Antibody Fv design against a GGDEF domain-containing protein from Pseudomonadota

Target sequence: MSNQRLERLAATDPLTGAGNRRHFLEHIGAEIARAKRTGALLSLLSLDLDHFKDINDSRGHSVGDEVLRAFVRKCLEAIRPYDSVARVGGEEFMVLLPGATLDAACAVAKRLRSTIEGTALDVDAQPSVRVTISVGVSELGRDGDTLDGLLNVADQRLYRAKHEGRNRVIAA

Starting Fv, with heavy (HC) and light (LC) chains each numbered sequentially: VH: QVQLVQSGAEVKKPGSSVKVSCKASGYTFDFFILNWVRQAPGQGLEWIGQIITIFDTTNYNAKFQGRVTITVDKSTTTAYMELSSLRSEDTAVYFCAGPRNIIPGHKGGYWGQGTTVTVSS VL: DIQMTQSPSSLSASVGDRVTITCKASQDIITFLAWYQQKPGKAPKFLIYYTSTRAWGVPDRFSGSGSGTDFTLTISSLQPEDFATYFCQQEEYTPSTFGQGTKLEIK

Structure prediction before any mutation:
Amino acid sequence: MSNQRLERLAATDPLTGAGNRRHFLEHIGAEIARAKRTGALLSLLSLDLDHFKDINDSRGHSVGDEVLRAFVRKCLEAIRPYDSVARVGGEEFMVLLPGATLDAACAVAKRLRSTIEGTALDVDAQPSVRVTISVGVSELGRDGDTLDGLLNVADQRLYRAKHEGRNRVIAA
Amino acid sequence: QVQLVQSGAEVKKPGSSVKVSCKASGYTFDFFILNWVRQAPGQGLEWIGQIITIFDTTNYNAKFQGRVTITVDKSTTTAYMELSSLRSEDTAVYFCAGPRNIIPGHKGGYWGQGTTVTVSS
Amino acid sequence: DIQMTQSPSSLSASVGDRVTITCKASQDIITFLAWYQQKPGKAPKFLIYYTSTRAWGVPDRFSGSGSGTDFTLTISSLQPEDFATYFCQQEEYTPSTFGQGTKLEIK
């Protein structure tokens, strides 16, 4: 097994190719420490696919898996080279935006939300699937100065997005 | 550490095609977003398109849609950009460039050394 | 497509000088602006992203500022290795577009 394959298995979600939870949390921790030393900016998105269980229930898990892969593909197309995406749960994702203010992060989140809403996701030999996402945004400093604090604020805002009607971004 | 090495300079006639290679060495090629950018003599940079290697997904600048094809050969860790129906305006240095890879925490900003393509009648 | 207009197109300066290069976008790009440095015969090198954040290994003498449509790259004390051409890039709209460049020459 090559070093490239070993790195991939240790750091990524095998279904989607996104970062895995463990590696992503280590990465955020390192980036927060760097940002504190340098005064650099940093923002975090917490995302869920809306009604993903319904897709699995109505179309089967194979279609659900294709939806997750297609979602990550759209994320990678939408984020900047220095941003990263990780799968942290079944339908839960996070995006790290080193150097981004809350306003810039919100713009990224809104662009991603709009792109996903406007795109019928291709699945093999089956009708295309439409999904939306809910997003919570947090910024280092403004919304806390620890990993747990940033995660908690982003998750609280994601929860609000879901309960205020889904398919939206909450940054305040 | 990722290193991007491109094929050598080419001289082409109008109407022909050129295929530039970009060989990646280092870890994580399967998790790589690779961009192609060109620079005409004395001009700025122009984005041509990209490939997300894990999905083989390409996105092209509309200006080049229909004339450009970006591909990868994962067995040789080499990406290719082919531009057809060449015109004198396509004379430029062509670069492959990438974020390091999509795995969090890896440094970005690697560029190939450039490939000069001259289109002359 | 979004036009990125740099000023000046060229600039002569001495080691130790403070220099300022500007970049204007034809539409509001918020803070989605990057700066690159390119030396003759070399590929561009990433300097700054999100308007003001220095890339890995970029010295403190490079700083960026601005928002909306007007952006600035500042080199606070020029070093011999800083003589190069500088480009801005917007990343808000597809296709991503670059300025025409500012050539910084030794006086």

All structures and binding outcomes here come from prediction, not experiment.

1. The first mutant was HC G105S + LC T53A. G105, in CDR-H3, had a backbone hydrogen bond to target H27, and T53, in CDR-L2, bonded to the target G99 backbone. The predicted consequence was stronger binding, making this the running best. S105 only grazed the target and A53 simply rested against G99, so both bonds seemed dispensable, though the contacts left the gain unexplained.

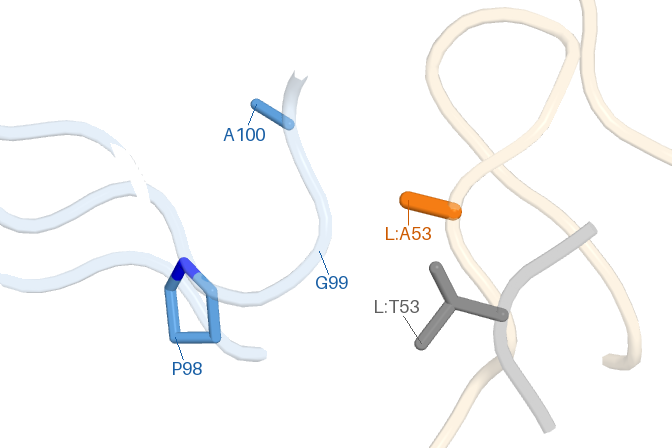
LC T53A beside target P98, G99 and A100, with the old side chain gray, the new one orange and target residues blue. In every panel, a dashed line is a polar contact in that particular model; the discussion ignores those that don't recur across predictions.

2. Next came HC N59D + I102T and LC I30T + Y49L. N59 and I30 were marginal, I102 touched target L76, and framework Y49 lay against target R80 and Y82 while bonding to the P98 backbone. With these swaps, the binder likely ranked far below the running best. No reliable pose emerged; losing Y49's ring and hydroxyl was one plausible cause.

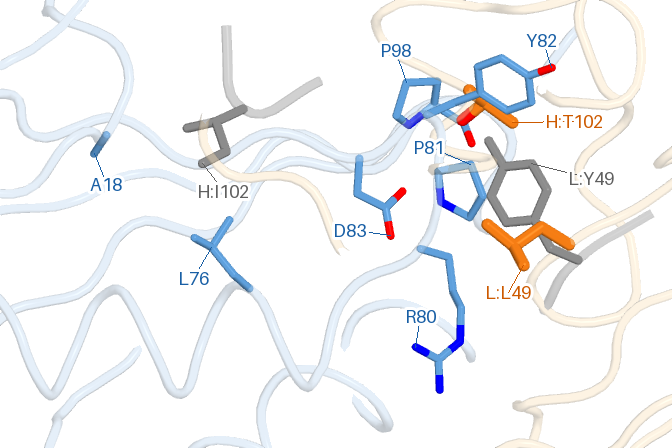
LC Y49L and HC I102T, overlaid on the earlier pose near target L76, R80, Y82 and P98.

3. HC N59R + LC F32E changed a residue skimming target E77 and a CDR-L1 ring covering target A107, V108 and R111. Affinity was expected to fall. E32 formed salt bridges with R80 and R111, and R59 reached E77, but the new charges apparently could not repay the lost nonpolar cover.

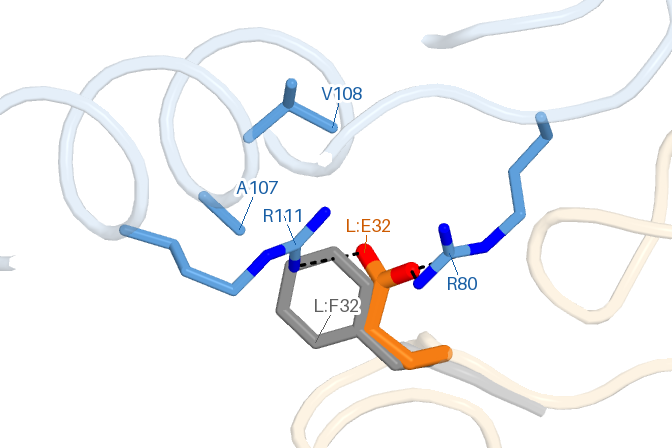
LC F32E with target R80, A107, V108 and R111.

4. In HC F31H + R100F + G109L and LC E92D, F31 had touched target R8, G109 had grazed target P81, and E92 had paired with target R111. R100 had bonded to the backbone of target L76, I79 and R80, close to R80's positive charge. The modelled consequence was stronger binding, and this became the running best. H31 added T12 and a bond to the G17 backbone, L109 settled against P81, and D92 kept the salt bridge. F100 made little contact but may have relieved repulsion. No swap could be credited alone.

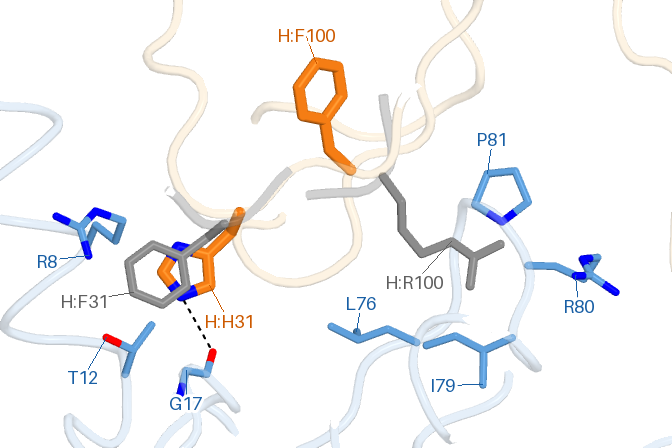
HC R100F and F31H with target R8, T12, G17, R80 and P81.

5. HC Y27D + F100L + I102T and LC F32Y altered contacts with target Q4, P81, T12 and the A107/V108/R111 patch, respectively. The mutant likely ranked far below the running best. D27 paired with R8 and Y32 bonded to the A107 and V108 backbone, while T102 lost touch. Perhaps the new polar contacts did not offset the cost of shedding water.

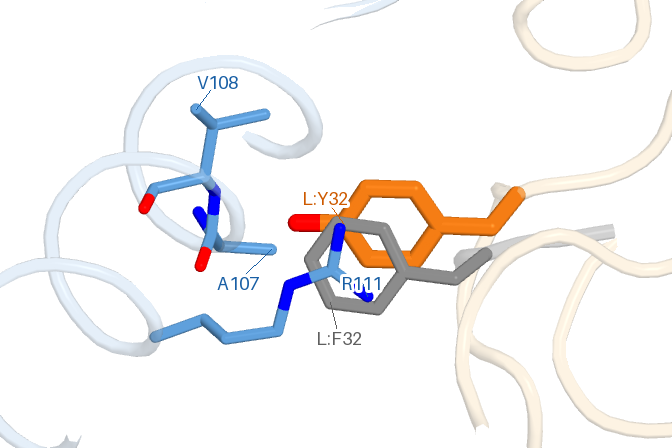
LC F32Y with target A107, V108 and R111.

6. HC Y27H + H31N and LC Y50K + E91Y followed. Y27 had touched target Q4, and H31 had bonded to target G17. Y50, in CDR-L2, had contacted target R80, A100 and V108 and bonded to D83; E91, in CDR-L3, had salt-bridged R80. Predicted affinity fell sharply, and the complex could not be modelled with confidence. Adding a positive charge beside R80 while removing its acidic partner was probably unfavorable.

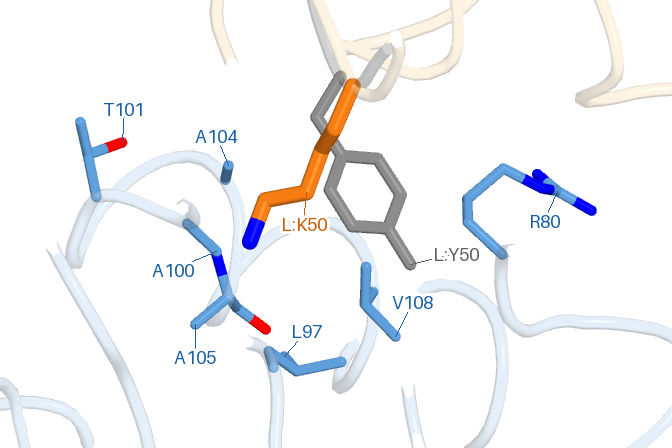
LC Y50K, overlaid on the earlier pose near target R80, A100 and V108.

7. HC I102V + LC E91H shortened the side chain against target T12 and replaced the acid at target R80. The computed consequence was weaker binding. V102 touched L76 instead, and H91 still hydrogen-bonded to R80 but without a salt bridge, suggesting that the charge mattered.

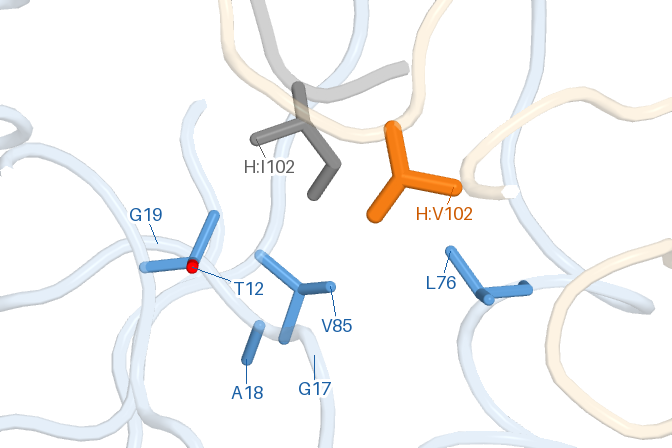
HC I102V with target T12, G17 and L76.

8. HC I54T + I103V and LC Y49P + A53K changed two peripheral isoleucines, the tyrosine against target R80 and Y82, and the alanine against target G99. The binder likely ranked far below the running best, with no trustworthy pose. Proline removed the ring and may have distorted the approach to CDR-L2, while lysine may have crowded G99.

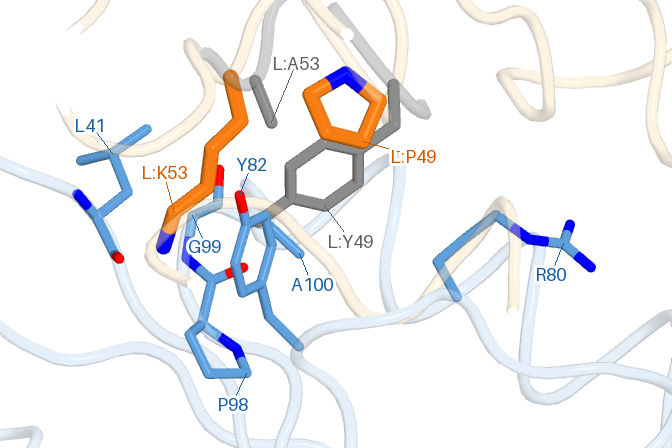
LC Y49P and A53K, overlaid on the earlier pose near target R80, Y82, P98 and G99.

9. In HC G108D and LC F32L + Y50N + E91L, the glycine had brushed target P81 and Y82, and the LC residues had together engaged target R80, V108 and R111. Affinity was expected to drop steeply. The placement became uncertain, plausibly because this patch lost both rings and an acid at once.

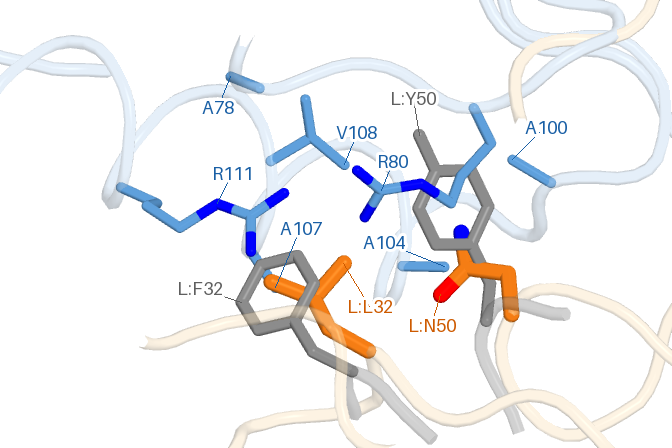
LC Y50N and F32L, overlaid on the earlier pose near target R80, V108 and R111.

10. LC A53T + E91H restored the original threonine beside target G99 and again replaced the acidic partner of target R80. The predicted consequence was much weaker binding. T53 regained its hydrogen bond, but H91 again made no salt bridge, and LC F32 and Y50 lost R111 and V108, respectively. Threonine may have nudged these rings out of place.

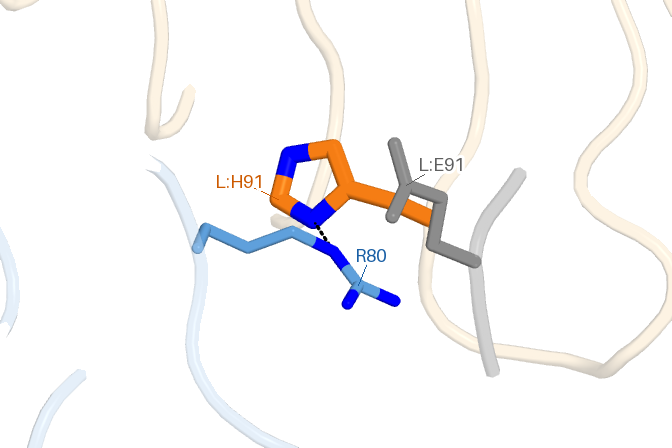
LC E91H with target R80.

11. HC N101D and LC F32M + Y49H + Y50A changed a CDR-H3 residue skimming target L76 and P81, plus the rings around target R80, Y82 and V108. The mutant likely ranked below the running best. The pose shifted, and D101 took over the R8 salt bridge from HC D30. H49 and A50 lacked the bonds to P98 and D83, suggesting that the tyrosines had helped fix the orientation.

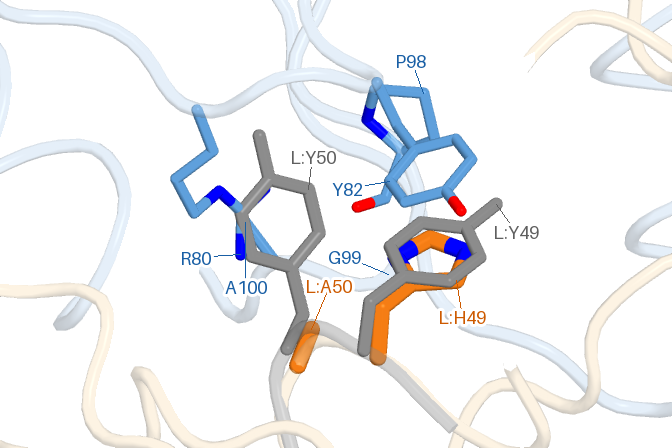
LC Y50A and Y49H near target R80, Y82, P98 and G99, with the old binder overlaid on the new pose.

12. In HC Y27Q + T28H + I54H and LC T31Y, Y27 had touched target Q4, T28 had no stable contact, I54 had grazed target T16, G17 and L76, and T31 had met target A104. Predicted affinity held about steady, leaving the running best unchanged. H54 leaned on T16 and G17, and Y31 added D103, but Q27 lost Q4 and HC H31 lost its G17 bond. Gains and losses may have cancelled.

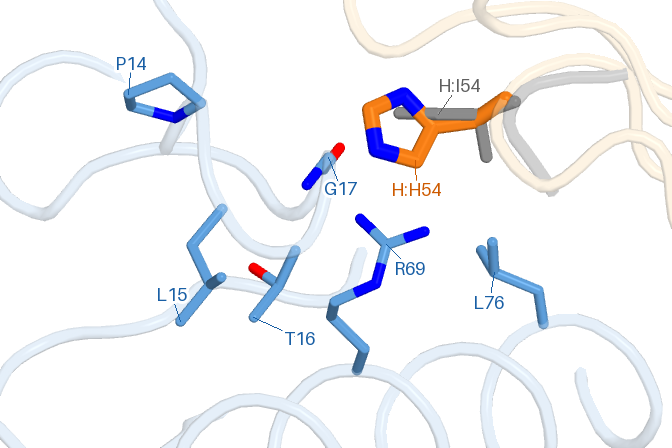
HC I54H with target T16, G17 and L76.

13. HC G26L + D30E + G108W and LC F32W enlarged two glycines at the rim, the acid paired with target R8, and the ring on target V108. The modelled consequence was much weaker binding. No dependable pose was found, possibly because of the extra bulk or lost glycine flexibility.

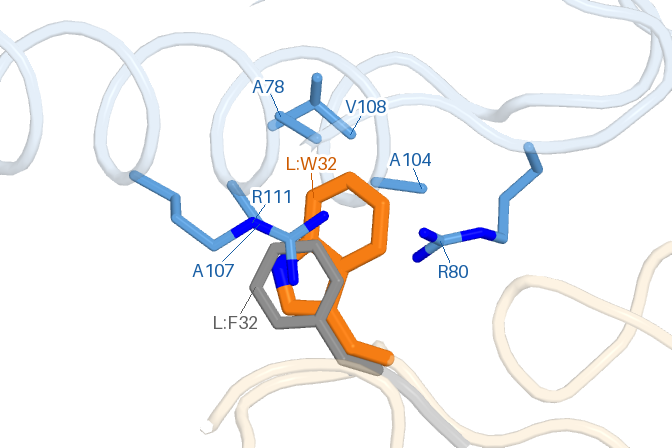
LC F32W, overlaid on the earlier pose near target A107, V108 and R111.

14. HC K107R + LC A53T changed residues lying against target Y82 and G99, respectively. The binder likely ranked below the running best. R107 made no lasting contact. T53 bonded to G99, but LC Y49 lost its P98 bond, and F32 and Y50 again lost R111 and V108, consistent with threonine disturbing its neighbors.

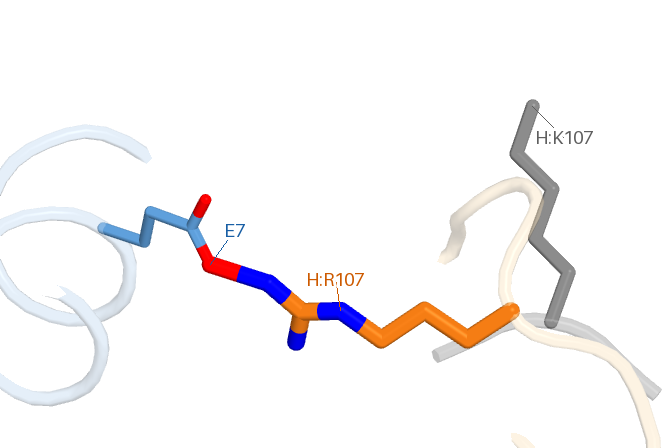
HC K107R and target E7, with the old binder overlaid on the new pose.

The best design overall was mutant 4, carrying HC F31H + R100F + G105S + G109L and LC T53A + E92D. It had a confidently modelled interface and was predicted to bind far better than the start.

Final sequence: VH: QVQLVQSGAEVKKPGSSVKVSCKASGYTFDHFILNWVRQAPGQGLEWIGQIITIFDTTNYNAKFQGRVTITVDKSTTTAYMELSSLRSEDTAVYFCAGPFNIIPSHKGLYWGQGTTVTVSS VL: DIQMTQSPSSLSASVGDRVTITCKASQDIITFLAWYQQKPGKAPKFLIYYTSARAWGVPDRFSGSGSGTDFTLTISSLQPEDFATYFCQQEDYTPSTFGQGTKLEIK

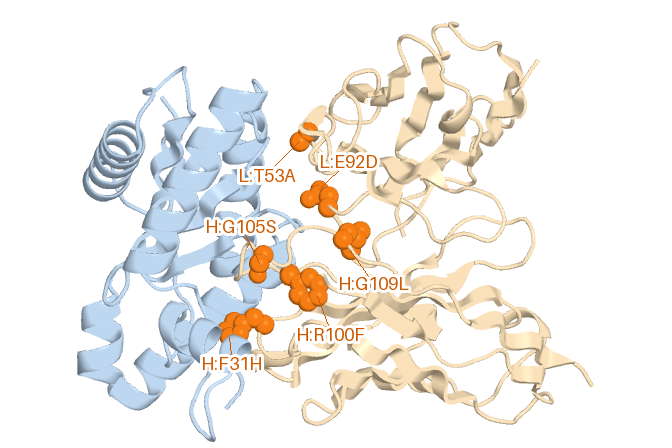
The final complex, with the target pale blue, the binder pale orange and side chains differing from the start as orange spheres.

The predictions favored a binder that met the target's arginines with acids: HC D30 at R8, LC E91 at R80 and LC D92 at R111. They also favored LC F32 over target A107 and V108, and tyrosines at LC 49 and 50, whose rings flanked target R80 and whose hydrogen bonds reached P98 and D83. Every mutant altering these rings or LC E91 scored worse, although always with other swaps present.

Elsewhere, the preferred design had a small LC A53 against target G99, HC H31 bonding to G17, HC L109 against P81 and a neutral residue at HC 100. Its unchanged HC I33, I52 and F55 covered the target helix from R69 to E77, while HC 27, 28 and 54 and LC 31 appeared more tolerant. The predictions argued against positive charge near target R80, and against trading aromatic packing for extra salt bridges or hydrogen bonds.